Client: The site's most distinctive residue is a phenylalanine on a loop, near a tyrosine and several tryptophans. The target is an S-adenosyl-L-methionine-dependent methyltransferase from Mucorales, possibly just one domain.

Target sequence: MTQVKKMKITAKKADGTIVEQQVTPNNFDTSSIWGQVADRYDSEIGWDEKVMGIGLLRRWLVGQAKGDVLEVSTGTGRNFDYYKPNQVDSLTVTDDHPSMLQAAQSKFKQYQTKFHNTFVSFQSANVDRPESLEKKRYDTVVDTFGLCSCGDPAGALVSMADACKSDESRILLLEHGRSHYDWLNRLLDTNVDQHVKKWGCWWNRSIMDLFEEDRVKEKVEIVSVSRWHFGTTCYVVAKPRKLRLICIVASSPLSACIIFD

Starting minibinder, 82 residues: MSIEELAKKIAEYLPEKDREEFLYHYNMAIYYLESGGDDDMFVFYLWNMAEVLVEYFDDNPDEDFMELMFKLMKEMIEEFRR

Co-folded model of the target and the binder:
């Protein structure tokens, strides 16, 4: 039995009515309706991001992307303004949701001149599934606000690291997290249901804790971290960890070698 | 209550060092709000201003101060939206 991917899209009509609909891969040809849903979602997020200064953070983070670039969880394609095409050889744009990917592809039409010397492709990929991402392919991996909706965000980080060419690659993350302040987190938790319905974020777990998990720690090294909005926005530059084999010979003729960086 | 009146009341709570830092970011945010030319700079100074207030509140909990702080943020954001 083939497992059909399902997602729910929420839109607000001009009269304020909220529309929810399940979408499967087989019905993504409803492009005019889902394009309108994605556009309205994008407009509502645009104001919130403007007020929060997320555009500035995207400019600083995404402007570092170079070489062969993978963007995961692109949503409606909010990063196209911020890439520097003269340093980006290829841009592979991915999302698991067909309607979001279609909205990003539609938005990209206004950027075609900007990216005229860049190979740009749009692909369906689920960052929670490690096989959906090509391994050892990319100089830069970009994820902005995708981890808060992942089923396995630690696994997603490992998959992003596996997608990197080498330890010269960079993983550029802009993600929601918890505040530094316990009292503020309690206030946010009180309102989390309404906030999650509107923005799909205020992730209740600290994203920084993901980097302490053994499977992430083995694969990913933090280069720099900046925390914004009282800690609730995490700006992270990371890289895949170089593993070096070191022979452990003291008591074994079939020595296992572990490389440490 | 006006944005300026809110800022003055908030400043009265703050020790001198925190007050100077708050007013610096506040005045810079107001400058960019009134000039209308650089939305990114307004937002940058707005959130730096808020960081000073939240850090003070964390060490000095006070419900009236918290209400003033949120009200100032709300009014400045509403003015920015215009």
């Amino acid at each position: 039995m083939t497992q059909v991917k399902k997602m729910k899209i929420t839109a607000k009509k001009a009269d304020g009515t909220i529309v929810e609909q399940q979408v499967t891969p087989n019905n993504f040809d409803t492009s005019s309706i889902w394009g309108q849903v994605a556009d309205r979602y994008d407009s509502e997020i645009g104001w919130d991001e403007k007020v929060m200064g997320i555009g500035l953070l995207r400019r600083w983070l995404v402007g570092q992307a170079k070489g062969d670039v993978l963007e995961v969880s692109t949503g409606t394609g909010r990063n196209f303004d911020y890439y520097k095409p003269n340093q980006v050889d290829s841009l592979t744009v991915t999302d698991d949701h067909p309607s979001m990917l279609q909205a990003a592809q539609s938005k990209f039409k206004q950027y075609q001149t900007k990216f005229h010397n860049t190979f740009v492709s749009f692909q369906s990929a689920n960052v929670d599934r490690p096989e959906s991402l090509e391994k050892k392919r990319y100089d830069t991996v970009v994820d902005t606000f995708g981890l808060c909706s992942c089923g396995d965000p630690a696994g997603a980080l490992v998959s992003m690291a596996d997608a990197c060419k080498s330890d010269e690659s960079r993983i550029l993350l802009l993600e929601h997290g918890r505040s530094h302040y316990d009292w503020l987190n309690r206030l946010l938790d009180t309102n989390v249901d309404q906030h999650v319905k509107k923005w799909g974020c205020w992730w209740n777990r600290s994203i920084m804790d993901l980097f302490e998990e053994d499977r992430v720690k083995e694969k990913v090294e933090i280069v720099s971290v900046s925390r914004w909005h009282f800690g609730t926005t995490c700006y992270v530059v990371a890289k895949p960890r170089k593993l070096r084999l070191i022979c452990i010979v003291a008591s074994s003729p079939l020595s296992a070698c572990i490389i440490f960086d | 209550m006006s944005i300026e009146e809110l800022a003055k009341k908030i400043a009265e709570y703050l020790p001198e060092k925190d007050r100077e830092e708050f007013l610096y970011h506040y005045n810079m945010a107001i400058y960019y709000l009134e000039s209308g030319g650089d939305d990114d700079m307004f937002v940058f100074y707005l959130w730096n201003m808020a960081e000073v207030l939240v850090e003070y509140f964390d060490d000095n909990p006070d419900e009236d101060f918290m209400e003033l702080m949120f009200k100032l943020m709300k009014e400045m954001i509403e003015e920015f939206r215009r």

Consultant: That is target Phe230, and the binder's third helix lies across it. All structures and outcomes here are model predictions, untested by experiment. Each design modifies the template, meaning the best binder so far.

Client: Indicate whether D39Y with D58F raises, lowers, or preserves binding.

Consultant: Lowers it sharply, by prediction, with no reliable pose. Binder Asp39 loses the charge that pairs with target Lys50, and Phe58 cannot accept Asp58's hydrogen bond from target Trp183. Either loss could matter.

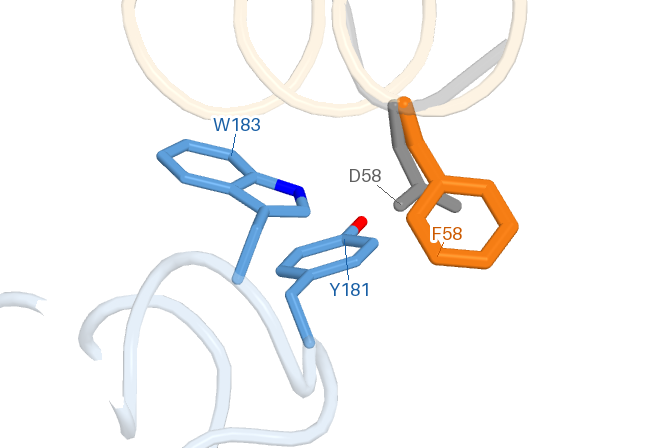
D58F overlaid on the template's pose beside target Tyr181 and Trp183, with the old side chain gray, the new orange and the target's residues blue. Throughout, dashed lines are the polar contacts of just the one model drawn; the text goes by what most predictions agree on, which may be fewer bonds.

Client: Is E51V, F57W, R81F better, worse, or the same?

Consultant: Far worse in the model, which cannot place it confidently. The original residues touch target Phe230, Trp183 and Trp47 respectively, so added greasiness at these contacts is evidently not enough.

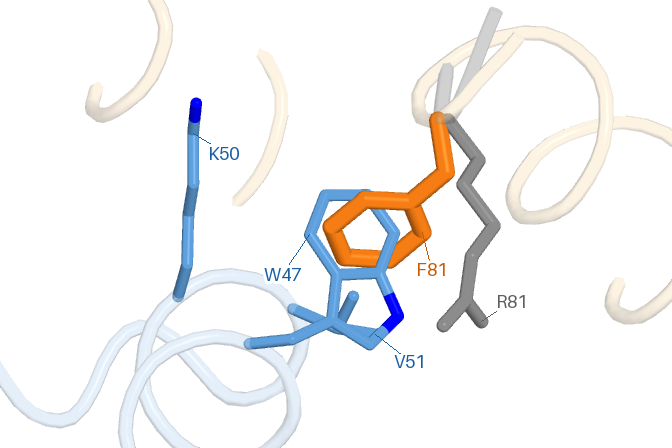
R81F overlaid on the template's pose, with target Trp47, Lys50 and Val51.

Client: Is V43A, A50F, D58A an improvement?

Consultant: No, a predicted step backward. The binder shifts: Ala43 keeps target Val51 but loses Gly53, Phe50 reaches target Tyr41 as well as Phe230, and Ala58 meets target Trp34 instead of Tyr181 and Trp183. Binder Val54 and Phe57 also leave Trp183. The bulky Phe50 may be displacing the helix.

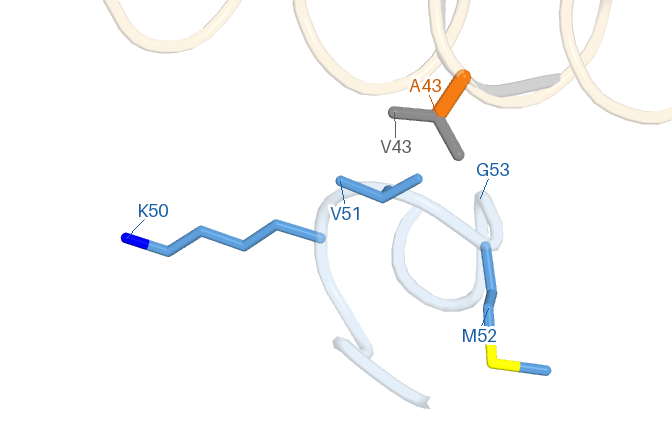
V43A, with the old binder overlaid on the new pose, by target Lys50, Val51, Met52 and Gly53.

Client: Verdict on D39E, F57L, R81K?

Consultant: Neutral, as computed. Binder Glu39, still acidic, keeps the salt bridge to target Lys50. Leu57 lets go of target Trp183, Lys81 trades target Trp47 for a brush with Val51, and binder Asp58 loses its hydrogen bond, so those contacts seem dispensable here.

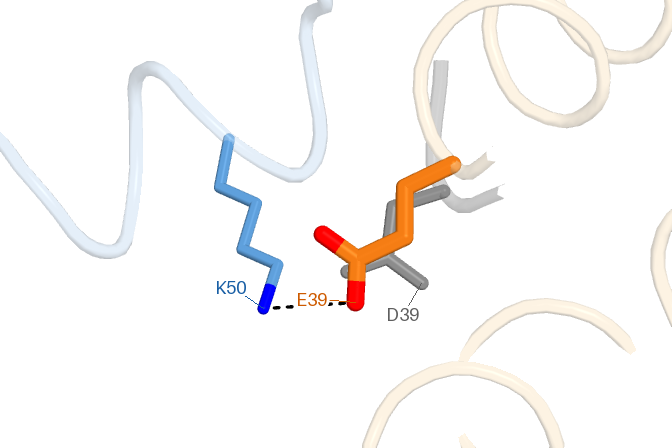
D39E beside target Lys50.

Client: Does M28K, V43I, F57L raise, lower, or preserve binding?

Consultant: Lowers it, the model says. Binder position 28 stays off the interface and Leu57 retains target Trp183, while Ile43 keeps target Val51 but loses Gly53. The larger side chain may fit that spot poorly, though it isn't tested alone.

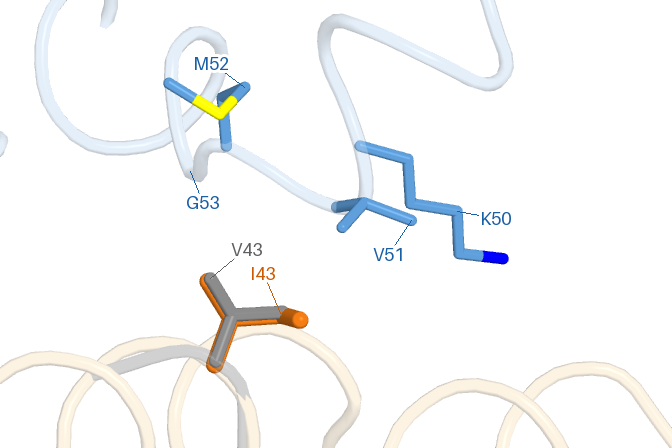
V43I with target Lys50, Val51, Met52 and Gly53.

Client: How does V43E, V54G, F80N compare with the template?

Consultant: Much worse by prediction, with no trustworthy pose. Binder Val43 and Phe80 both cover target Val51 and become polar. Val54, which nestles among target Tyr181, Trp183 and Phe230, becomes a glycine that may also loosen the helix.

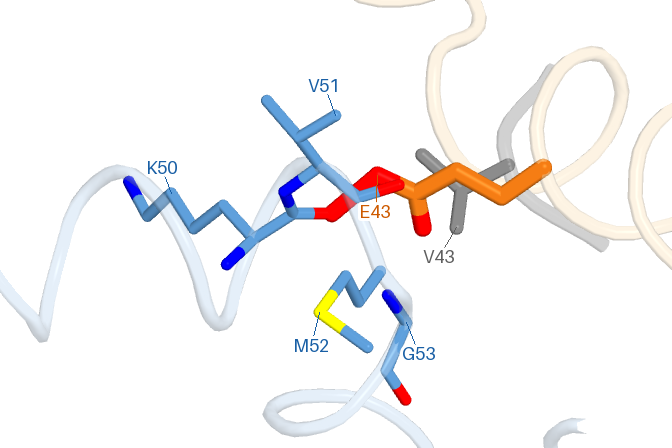
V43E with target Lys50, Val51, Met52 and Gly53.

Client: Is V54A, F57Y, M69F an improvement?

Consultant: Yes, a predicted improvement, and the new template. Binder Ala54 keeps valine's aromatic partners, Tyr57 stays against target Trp183, and Phe69 grazes target Phe230, which methionine misses. Binder Glu51 gains hydrogen bonds to target His180 and Tyr181. Perhaps alanine lets the helix settle closer, but the credit belongs to the combination.

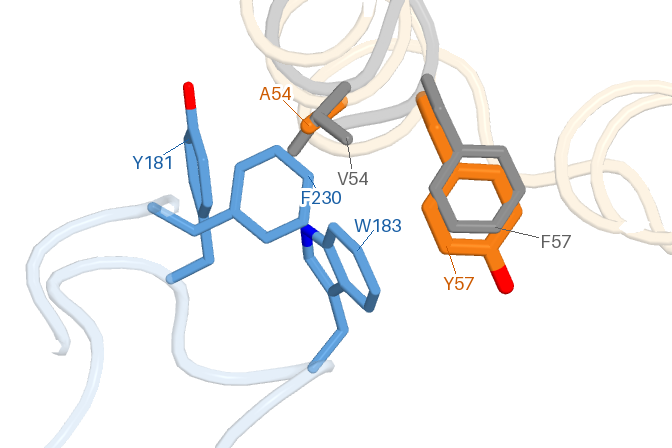
V54A and F57Y among target Tyr181, Trp183 and Phe230.

Client: Verdict on V43A with E55R?

Consultant: Beneficial in the model, so both carry forward. Binder Ala43 lightly touches target Lys50 through Gly53, replacing valine's firmer contact. Position 55 goes from skimming target Tyr181 to a backbone hydrogen bond with it. V43A also appears in an earlier, poorer design, so its context seems to matter.

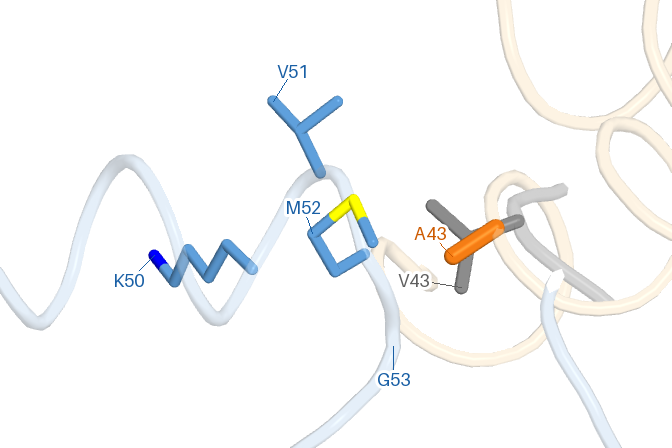
V43A alongside target Lys50, Val51, Met52 and Gly53.

Client: Indicate whether Y57I with F80D raises, lowers, or preserves binding.

Consultant: Lowers predicted binding greatly. Binder Ile57 loses target Trp183, although binder Phe70 now reaches it. Asp80 only grazes target Lys50 and abandons Val51. Since an earlier design tolerates losing the contact at 57, removing Phe80's nonpolar cover is the likelier cause.

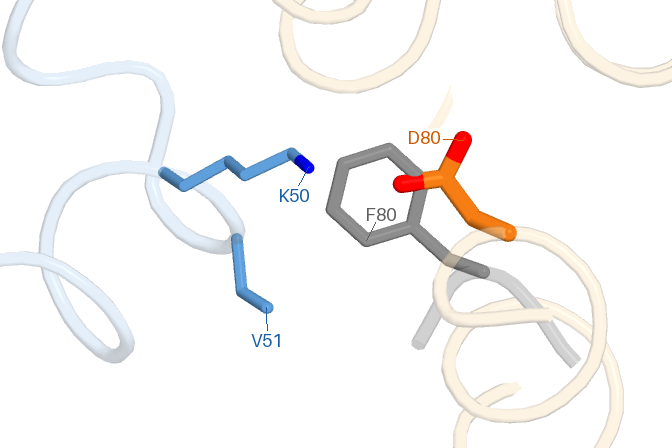
F80D beside target Lys50 and Val51.

Client: Is D40L, A54V, F69H better, worse, or the same?

Consultant: Far worse, as modelled, and the binder moves. Leu40 rests against target Gly55 and Leu56 but forfeits the salt bridge to Arg59. Val54 adds target Tyr41, and His69 leaves Phe230 to hydrogen-bond with that tyrosine. Binder Asp39 loses target Lys50. The new contacts apparently don't repay those losses.

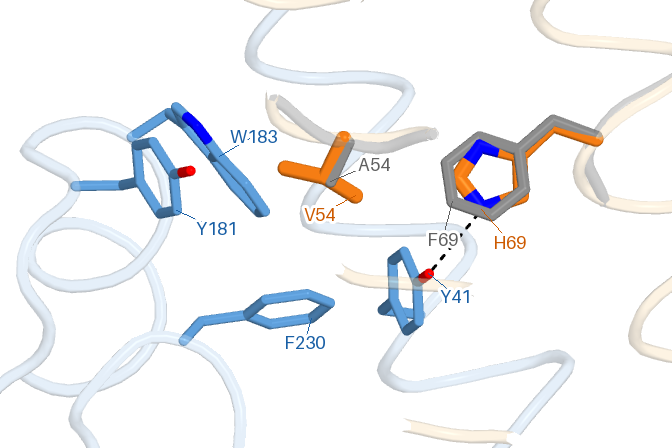
A54V and F69H, with the old binder overlaid on the new pose, by target Tyr41, Tyr181, Trp183 and Phe230.

Client: Does A11L, H25Y, D40E improve on the template?

Consultant: No, it's predicted to be on par. Binder positions 11 and 25 stay clear of the target, and Glu40 does aspartate's job, touching target Leu56 and pairing with Arg59.

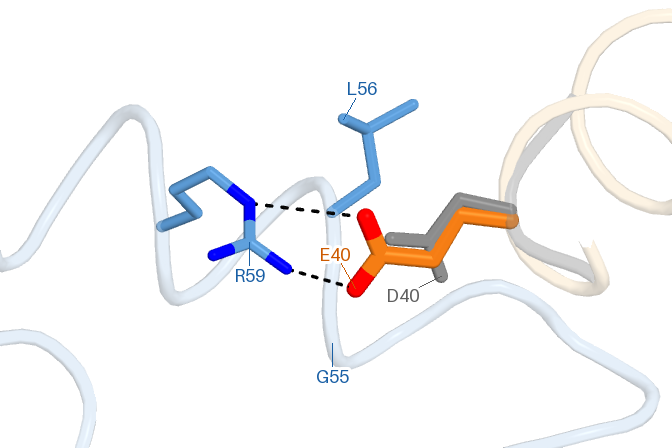
D40E with target Gly55, Leu56 and Arg59.

Client: Verdict on F44L, A54V, R55P?

Consultant: Strongly detrimental by prediction, with no dependable pose. Binder Phe44 spans target Leu56, Trp60 and Trp228, which leucine may not manage. Valine adds bulk at 54, and proline probably distorts the helix where Arg55 bonds to target Tyr181.

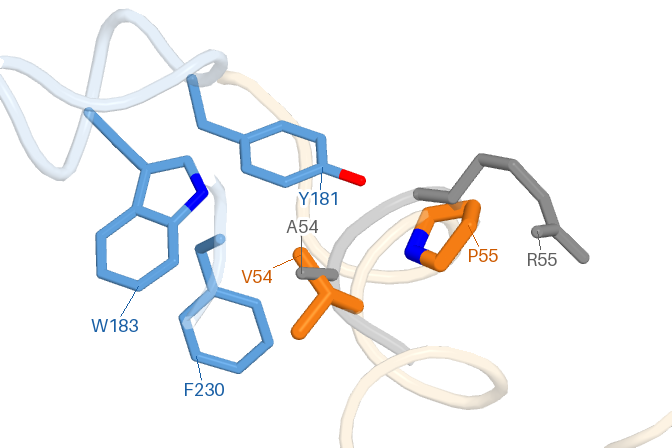
A54V and R55P near target Tyr181, Trp183 and Phe230.

Client: Does F42Y, D59K, E63S raise, lower, or preserve binding?

Consultant: Raises it, in the model, making this the template. None of these binder positions holds a lasting target contact before or after, so contacts don't explain the gain.

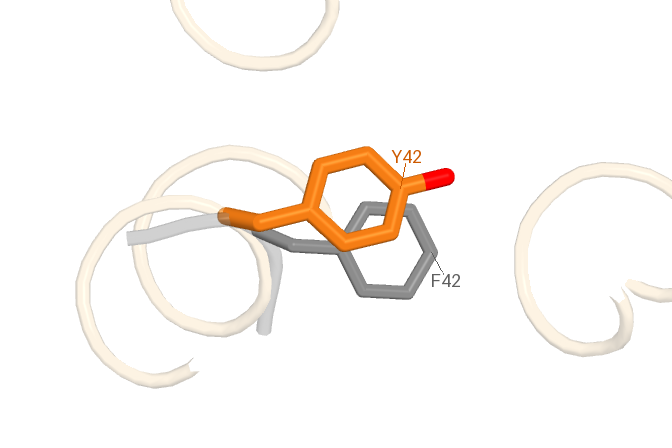
F42Y, with no target residue near enough to draw.

Client: How does A50Y, A54F, F70W compare?

Consultant: Far worse, as computed. Binder Tyr50 still meets target Phe230 and Trp70 stays off the interface, but Phe54 loses target Tyr181. Binder Glu51 loses its hydrogen bond to target His180 and its close fit against Tyr181. Large rings at 50 and 54 plausibly prop the helix away.

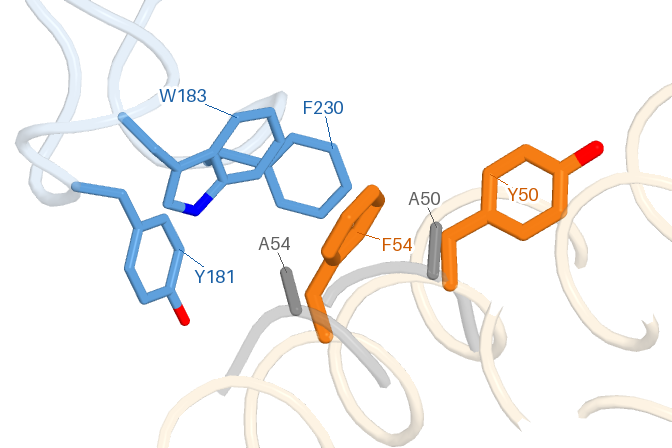
A54F and A50Y with target Tyr181, Trp183 and Phe230.

Client: Is D40E, D64E, E75K an improvement?

Consultant: No, predicted binding is about level. Binder Glu40 keeps target Leu56 and restores the Arg59 salt bridge, which the current template lacks. Positions 64 and 75 remain out of contact. Binder Arg81 gains a backbone hydrogen bond with target Lys50, while Arg82 takes over its contact with target Trp47.

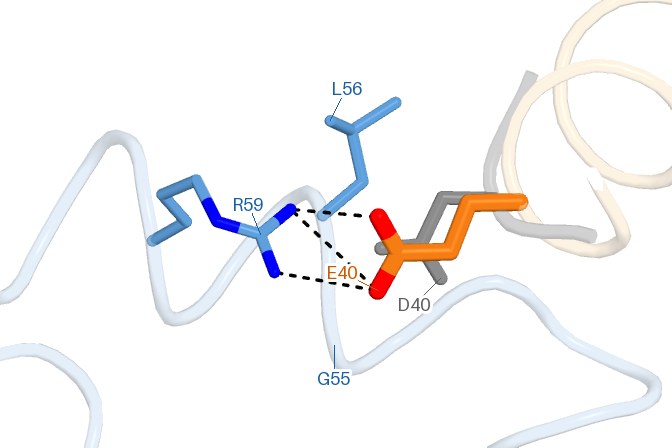
D40E near target Gly55, Leu56 and Arg59.

Client: Which design is best overall?

Consultant: The one carrying F42Y, V43A, V54A, E55R, F57Y, D59K, E63S and M69F. It is predicted to be far better than the start, with a confidently modelled interface.

Final sequence: MSIEELAKKIAEYLPEKDREEFLYHYNMAIYYLESGGDDDMYAFYLWNMAEVLARYYDKNPDSDFMELFFKLMKEMIEEFRR

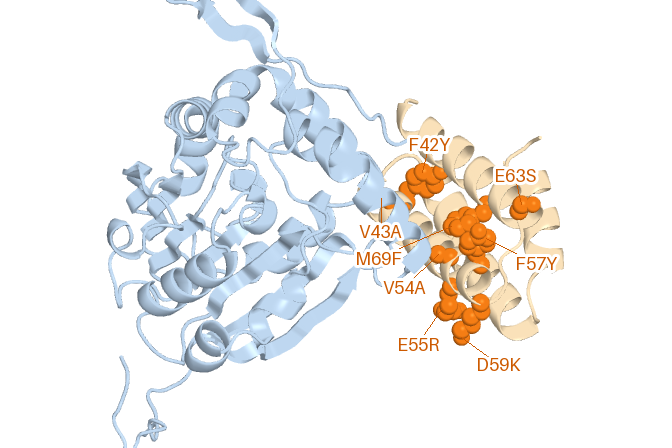
The final complex, target pale blue and binder pale orange, with side chains changed from the start as orange spheres.

Client: What does this target want from a binder?

Consultant: The predictions favor a helix with small residues where it lies closest: alanine at binder 50 and 54 against target Phe230 and its aromatic neighbors, and at 43 beside target Val51. Binder Trp47, never varied, lies against target Met52, His229 and Phe230 and hydrogen-bonds to Val51's backbone.

Around these, the best design uses aromatic rings: Phe44 against target Leu56, Trp60 and Trp228, Tyr57 against Trp183, Phe69 against Phe230, and Phe80 over Lys50 and Val51. Binder Glu51 hydrogen-bonds to target His180 and Tyr181, and Arg55 has a backbone bond with Tyr181. Either acid serves at binder 39, facing target Lys50, and at 40, where bridging to target Arg59 seems optional.

The predictions argue against large rings at binder 50 or 54, glycine or proline in that helix, and polar replacements for Phe80. Because every design combines replacements, each preference remains an inference.